Side-chain replacements in a nanobody against a DUF1795 protein

Target, a DUF1795 domain-containing protein from unclassified Leptolyngbyaceae: MAATSRVPLLTLEDLPPGFIRNSDETMQSSSSGAIANCEAARAQGYAFVLQHDGDAIEQVCVTSSPLSSIFGENETTSPVGEAFLDAMLSSPDALSQLLGQEKPADLEFLELTDIGDSAVGFRGTVEAIGKADIALFREGATLNTIFIIHPNRPVPLTSLQEVASQLSERL

Starting binder, a nanobody: QVQLQESGGGLVQPGGSLRLSCAASGFIYSILIMRWYRQAPGEEREFVAFIVGNMPPTNYADSVKGRFTISRDNGKNTLYLQMNSLKPEDTAVYFCVALDLLLSDSWGQGTQVTVSS

Folding the sequences together gives this model.
């Protein structure tokens, strides 16, 4: 694959109106303590925040990682690593068992349609982050995660399915 | 915010055994994948083993297959590496690495393993 297309995986035009990029400068000027760090997403340029009256009301963090970065470059990124990820992402039950000790008490699985090679979506309150809609999916030789953090709403303004679809098309 | 602390390294004779531990603490996201890496002096970091949760499929670098066993404690964020039949070429600093749901890696400080007569 051509590694340097440089078409962004996600832009502000893909999000509801009012989002801005979540940079180090944005983090420092926010009056809300509810902004998740999302360090990896910020480093890749895919962390965004929606503010109202100086408070962060919704945040989107996207990270895409090559399997070679996760499993090493030589031999474990091939079908073995993909098979392990696909098994982990194969069902809500498999992911729920993996999350065991850190599983949100309000965990709700979300259906994702036509996302990547394997995908799981869920909603729950994650310690230190708050209420979030989360997708975890493999697309080829990448593992991808989307966090939509919406601490004061039961459903986010940003659609997890739509963001995941954009990423999957552009990966 | 995940903090990782390795322990169990030391000096051992060829053919001996050591058991490394890696305790995770701090911010508690669900850790998806834990790995061991090692780095010999003057060398790049080398993958050793990974485990996904406590599920049976694990994988090892060819150089350690059959001699090393990775495991993870049920209900605790503790990773182990049992090292048997140690050779001088296993001498390295061993690192524990955790990948969380945000796909962020946290690295431990490392523990020295020296295999020498």
């Amino acid at each position: 694959m051509a590694a340097t297309s440089r078409v962004p995986l996600l832009t502000l035009e893909d999000l509801p109106p009012g989002f801005i990029r979540n940079s180090d400068e944005t983090m420092q000027s926010s009056s809300s303590g509810a902004i998740a760090n999302c360090e990896a997403a910020r480093a890749q340029g895919y962390a965004f925040v929606l503010q109202h009256d100086g408070d962060a009301i919704e945040q989107v963090c996207v990270t895409s990682s090559p399997l070679s970065s996760i499993f090493g470059e030589n031999e474990t990124t091939s079908p073995v690593g993909e098979a392990f990820l696909d098994a982990m992402l194969s069902s809500p039950d498999a992911l729920s068992q993996l999350l065991g000790q850190e599983k949100p008490a309000d965990l709700e699985f979300l259906e994702l349609t036509d996302i990547g090679d394997s995908a799981v979506g869920f909603r729950g309150t994650v310690e230190a982050i708050g209420k979030a809609d989360i997708a975890l999916f493999r697309e080829g030789a990448t593992l991808n995660t989307i966090f939509i953090i919406h601490p004061n709403r039961p459903v986010p303004l940003t659609s997890l399915q739509e963001v995941a679809s954009q990423l999957s098309e552009r990966l | 915010q995940v903090q990782l602390q390795e322990s169990g390294g030391g000096l051992v004779q060829p053919g001996g055994s050591l058991r490394l531990s890696c305790a995770a603490s701090g911010f508690i996201y669900s850790i998806l994948i834990m790995r061991w890496y090692r780095q010999a002096p003057g060398e790049e970091r080398e993958f050793v083993a990974f485990i996904v949760g406590n599920m049976p499929p694990t994988n090892y670098a060819d150089s350690v297959k059959g001699r090393f066993t990775i495991s993870r404690d049920n209900g605790k964020n503790t990773l182990y590496l049992q090292m048997n039949s140690l050779k001088p070429e296993d001498t390295a600093v061993y690192f524990c690495v955790a990948l969380d749901l945000l796909l962020s890696d946290s690295w431990g400080q490392g523990t020295q393993v020296t295999v020498s007569s």

The site is largely hydrophobic, with helix residues I70, F71, F84, M88, L98 and L99 alongside strand residues T63, L136, L143, T145 and F147. Numbering is sequential along each chain, and replacements always refer to the binder. All structures and changes in binding here are predicted, not measured.

Round 1. Problem: Is Y29I/L99I/L103T bad news for predicted binding? Solution: Yes, and the starting design remains the running best. In CDR3, binder I99 loses target I70, and T103 gives up leucine's packing on target T63 and L143–T145. The pose shifts, perhaps because these beta-branched side chains fit less well.

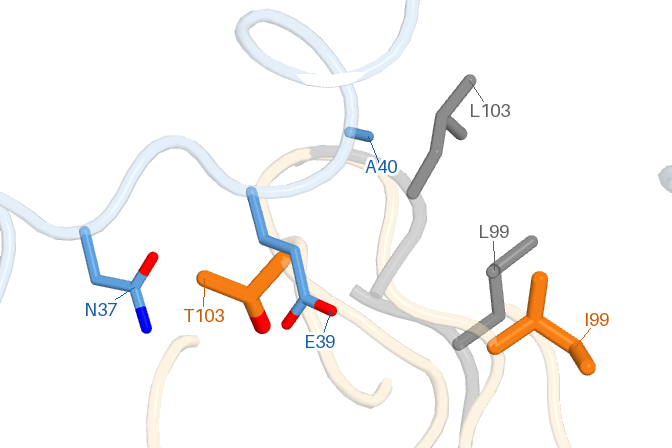
L103T and L99I near target N37, E39 and A40, with the old binder laid onto the new pose (old side chains gray, new orange, target blue). The close-ups each come from a single predicted structure, whose polar contacts are dashed; some don't hold up in repeat predictions, and the text doesn't count them.

Round 2. Problem: How does V52F/P57V/S104T affect the computed favourability of binding? Solution: It goes up, giving a new running best. In CDR2, binder F52 trades valine's contacts with target M88 and L98 for F71 and F84, while V57 keeps F84. Aromatic packing plausibly helps, though no replacement is isolated.

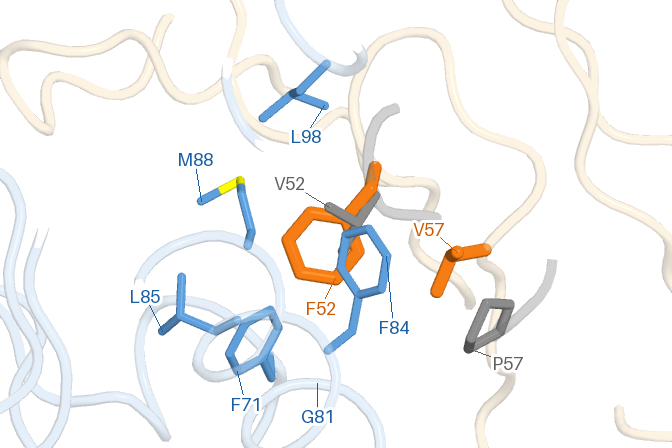
V52F and P57V with target F71, F84, M88 and L98.

Round 3. Problem: Rate Y29L/F52D/L102F as positive, negative or null for predicted affinity. Solution: Negative, most likely, so it is dropped. Binder D52 loses target F71 and puts a charge against F84. Binder L29 loses target V126, and F102 gains target I129 but loses the backbone hydrogen bond to T63.

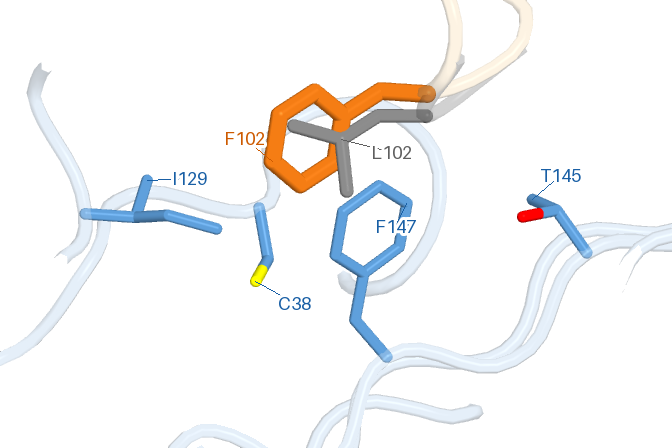
L102F with target I129 and F147.

Round 4. Problem: Does F27R/N54S/L101D give the target a stronger predicted partner than the running best? Solution: No, a far weaker one, which is discarded. No reliable pose emerges, so the new contacts are unknown. Binder L101 lay against target F147, where a charge would plausibly be costly.

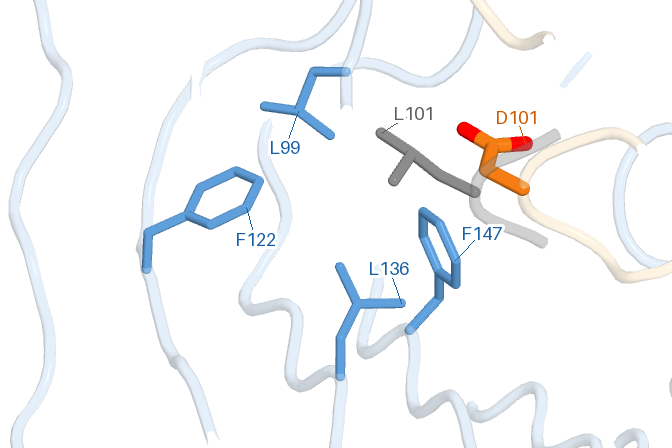
L101D with target L99, L136 and F147.

Round 5. Problem: Would the L103Q variant be expected to bind better or worse than the running best? Solution: Worse, and leucine stays. Binder Q103 keeps most of leucine's packing and adds hydrogen bonds to target T63, S65, L143 and T145. These apparently do not repay the cost of stripping water from an amide.

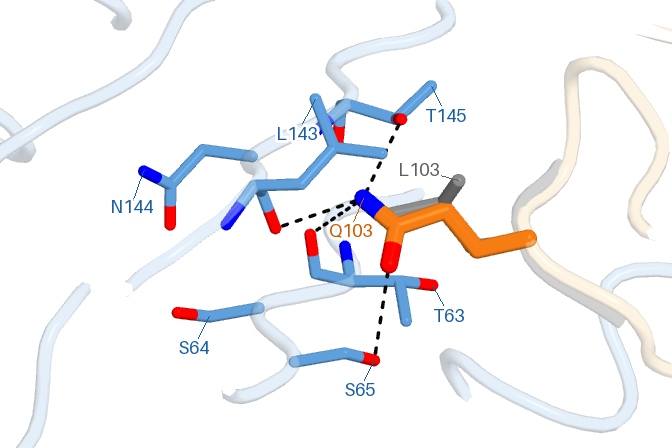
L103Q with target T63, S65, L143 and T145.

Round 6. Problem: Is L102M bad news for predicted binding? Solution: No, it is good news, and becomes the running best. Binder M102 keeps the contact with target F147 and the backbone bond to T63, and its flexible chain also reaches C38. Binder S30 and M55 gain packing on target L99 and M88 respectively, which may contribute.

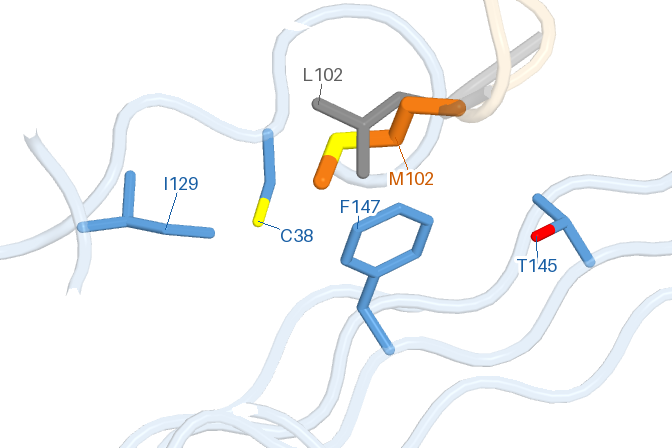
L102M with target C38 and F147.

Round 7. Problem: How does I31Y/M55I/N59W affect the computed favourability of binding? Solution: It goes down, and the running best stands. Binder M55 rested on target F84, M88 and Q97, whereas the shorter I55 only grazes Q97. Binder W59 swaps a hydrogen bond to target S78 for packing on T77 and V80.

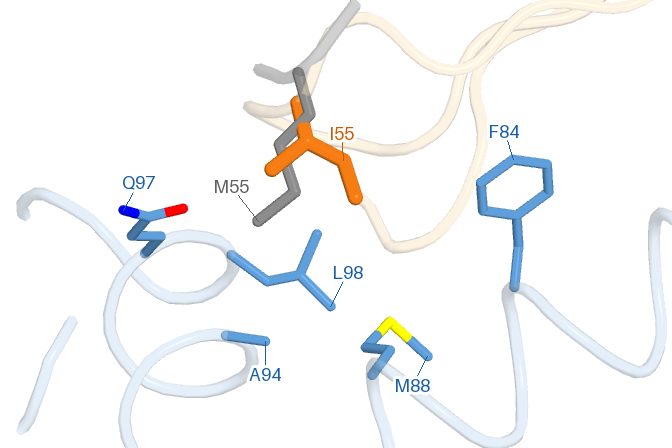
M55I with target F84, M88 and Q97.

Round 8. Problem: Rate I31Y/F52I/L99Y for predicted affinity. Solution: Strongly negative, so it is set aside. Binder I52 lacks the ring's reach to target G81 and L85. Binder Y99 keeps target I70 and adds L143, but the pose shifts, possibly to accommodate its bulk.

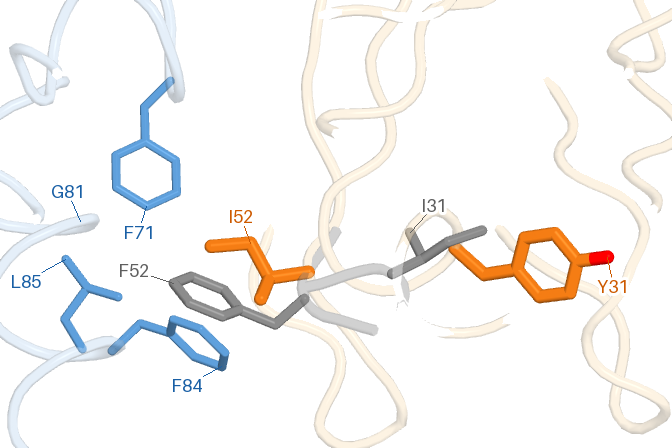
F52I and I31Y with target F71, G81, F84 and L85.

Round 9. Problem: Does S30R/M55S/M102R make a stronger predicted partner? Solution: No, a much weaker one, and nothing is kept. Binder R30 loses serine's bond to the target L99 backbone, and S55 loses target M88 and Q97. Binder R102 bonds to target N37 but gives up C38 and T63, bringing charge near F147.

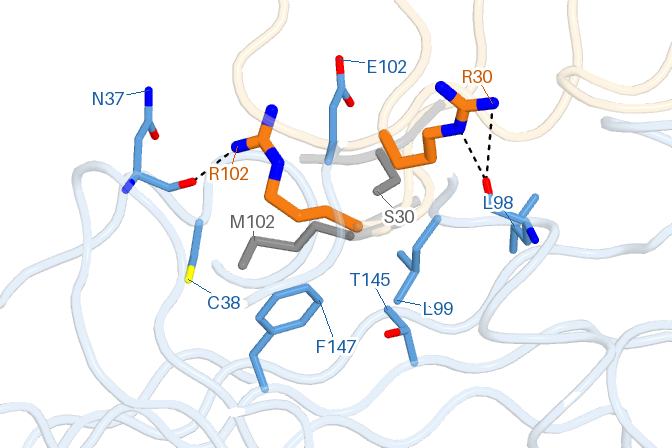
M102R and S30R with target N37, C38, L98 and F147.

Round 10. Problem: Would I33Y/R35N/V57R be expected to bind better or worse than the running best? Solution: Far worse, so it is dropped. Binder N35 seems too short for arginine's bonds to the target S69 and I70 backbone, although Y33 now bonds to I70. Binder R57 sets a charged side chain against target F84.

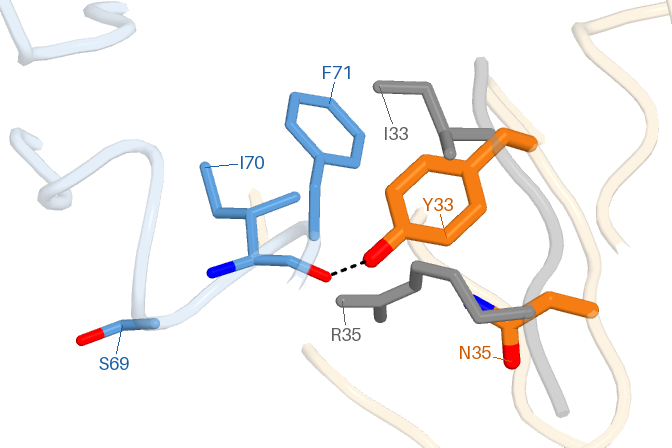
I33Y and R35N with target S69, I70 and F71.

Round 11. Problem: Is F50Y/L101P/T104D bad news for predicted binding? Solution: Yes, very bad, and the running best stands. Binder Y50 loses target G81, and D104 bonds to the target backbone but sits against like-charged E39. Binder P101 retains target F147 and T145, so the contacts explain this large drop only partly.

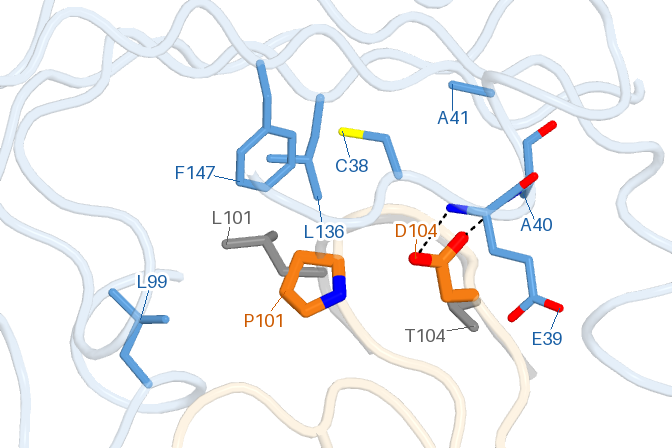
L101P and T104D with target E39, A40 and F147.

Round 12. Problem: How does R35K/L99G/L103V affect the computed favourability of binding? Solution: It falls sharply, and nothing carries forward. Binder K35, despite keeping the charge, loses the bonds to target S69 and I70. Binder G99 loses target I70, V103 loses leucine's strand contacts, and the pose shifts.

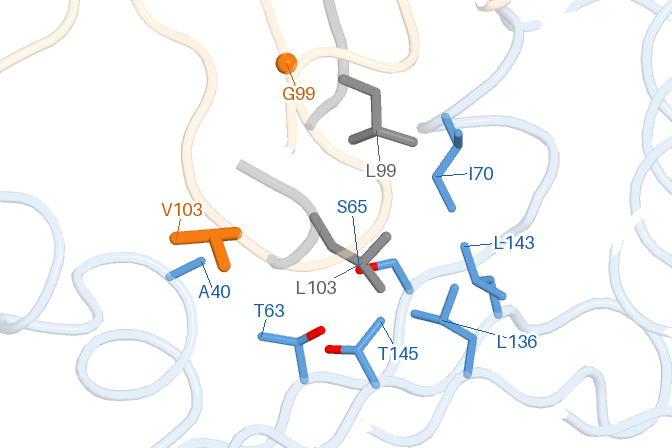
L103V and L99G with target T63, I70, L143 and T145.

Round 13. Problem: Rate S30F/L99P/L101I for predicted affinity. Solution: Strongly negative, so it is discarded. Binder F30 reaches target F122 and I134 but forfeits its bond to target L99. Binder P99 loses target I70, and I101 loses the backbone bond to target T145. The shifted pose suggests that the loops no longer seat as before.

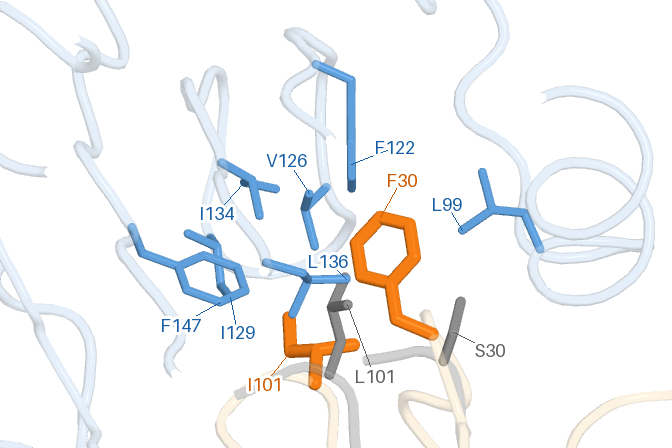
L101I and S30F with target F122, I134 and F147.

Round 14. Problem: Does R35D make a stronger predicted partner? Solution: No, a weaker one, and arginine stays. Binder D35 is short and cannot donate hydrogen bonds to the backbone of target S69 and I70. Since asparagine and lysine also lose these bonds, arginine's reach and guanidinium group both seem to matter.

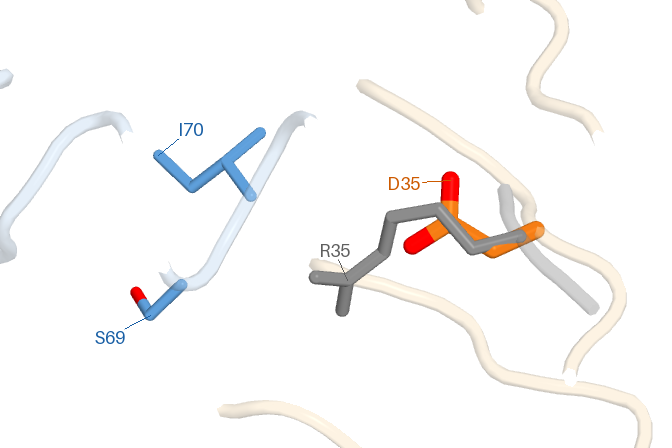
R35D with target S69 and I70.

Round 15. Problem: Would L32F be expected to bind better or worse than the running best? Solution: Worse, so leucine is kept. Binder F32, in CDR1, adds target M88 and L143 to L98 and L136. However, binder Y29 loses target F147 and binder L101 loses its bond to target T145, suggesting that the ring displaces its neighbours.

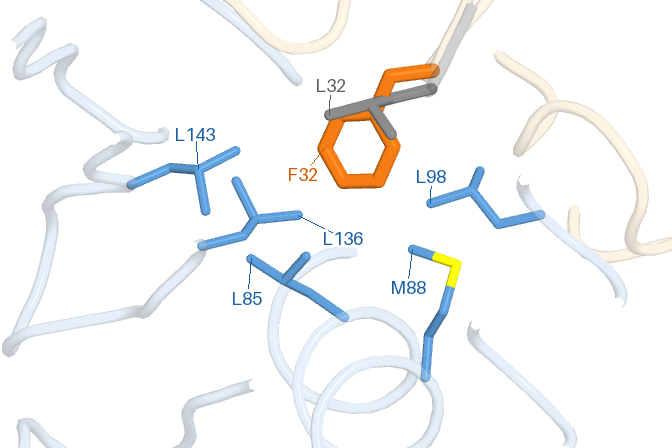
L32F with target M88, L98, L136 and L143.

Round 16. Problem: Is V57F/L103M/T104N bad news for predicted binding? Solution: Yes, and the running best stands. Binder F57 gains target F71 as binder F47 loses it, and N104 bonds to the target N37 and A40 backbone. Binder M103 trades target L143 and N144 for I70, hinting that leucine's shape matters as well as its hydrophobicity.

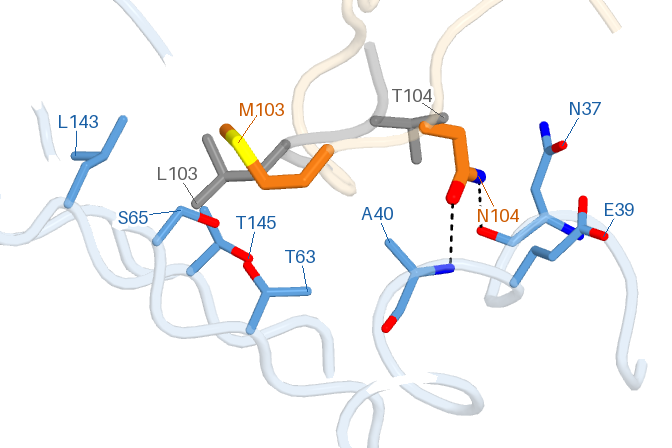
L103M and T104N with target N37, A40, T63 and L143.

Round 17. Problem: How does F50H/F52H/L101Y affect the computed favourability of binding? Solution: It drops steeply, and the variant is discarded. With no dependable pose, any explanation is tentative. Polar histidines replace the binder rings that covered target F71, and tyrosine may be too bulky beside target F147.

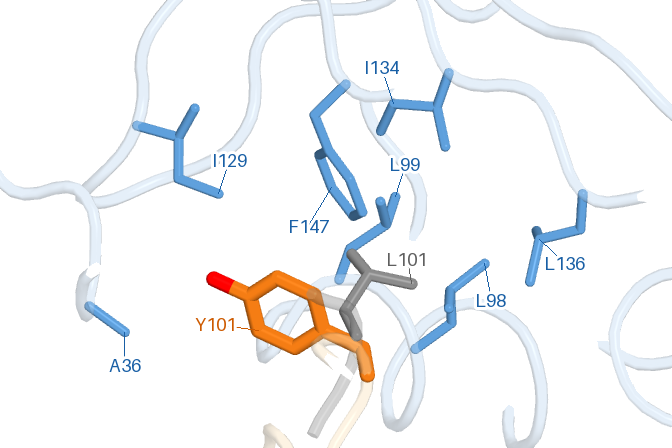
L101Y with target L99, L136 and F147.

Round 18. Problem: Rate I28Y/Y29L/T58S for predicted affinity. Solution: Positive, most likely, making it the running best. Binder Y28 packs on target A128 and I129, where isoleucine only brushed the loop. Binder L29 keeps target I129 and F147, and S58 remains peripheral. Y29L also appeared in the unfavourable round 3, so its own contribution is unresolved.

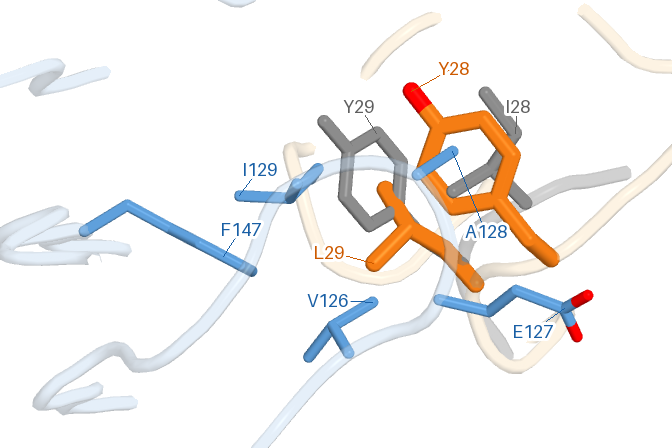
Y29L and I28Y with target A128, I129 and F147.

The best design overall carries I28Y/Y29L/V52F/P57V/T58S/L102M/S104T. It has a confidently modelled interface and is predicted to bind far better than the start.

Final binder: QVQLQESGGGLVQPGGSLRLSCAASGFYLSILIMRWYRQAPGEEREFVAFIFGNMPVSNYADSVKGRFTISRDNGKNTLYLQMNSLKPEDTAVYFCVALDLMLTDSWGQGTQVTVSS

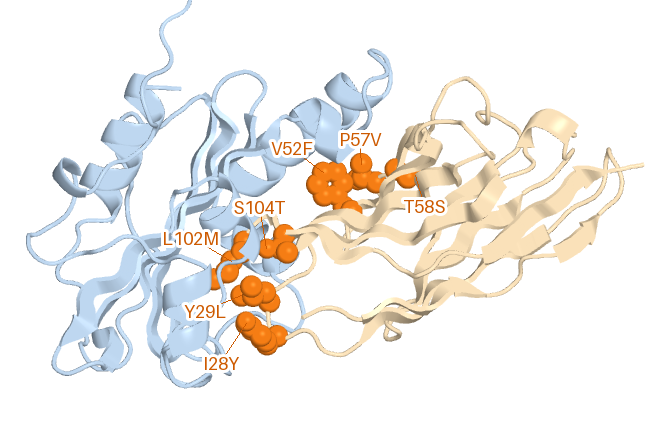
The final complex, target pale blue and binder pale orange, with side chains that differ from the start as orange spheres.

The predictions favour hydrophobic side chains of well-matched size. Against the target helices, that means phenylalanine at binder positions 50 and 52 over F71, methionine at 55 on F84 and M88, and leucine at 99 on I70. Against the strands, it means leucine at binder positions 32, 101 and 103, meeting target L136, F147 and L143 respectively, and methionine at 102 reaching C38. Tyrosine at binder 28 with leucine at 29 suits target I129.

The main polar anchors involve backbone atoms: binder R35 to target S69, binder S30 to target L99, and the backbone of binder 101 and 102 to target T145 and T63. Single replacements support positions 32, 35, 102 and 103 most directly, while the rest are inferred from combinations. The predictions disfavour charged or polar groups on the hydrophobic patches, shortened anchoring side chains, and bulk that adds contacts at the expense of its neighbours.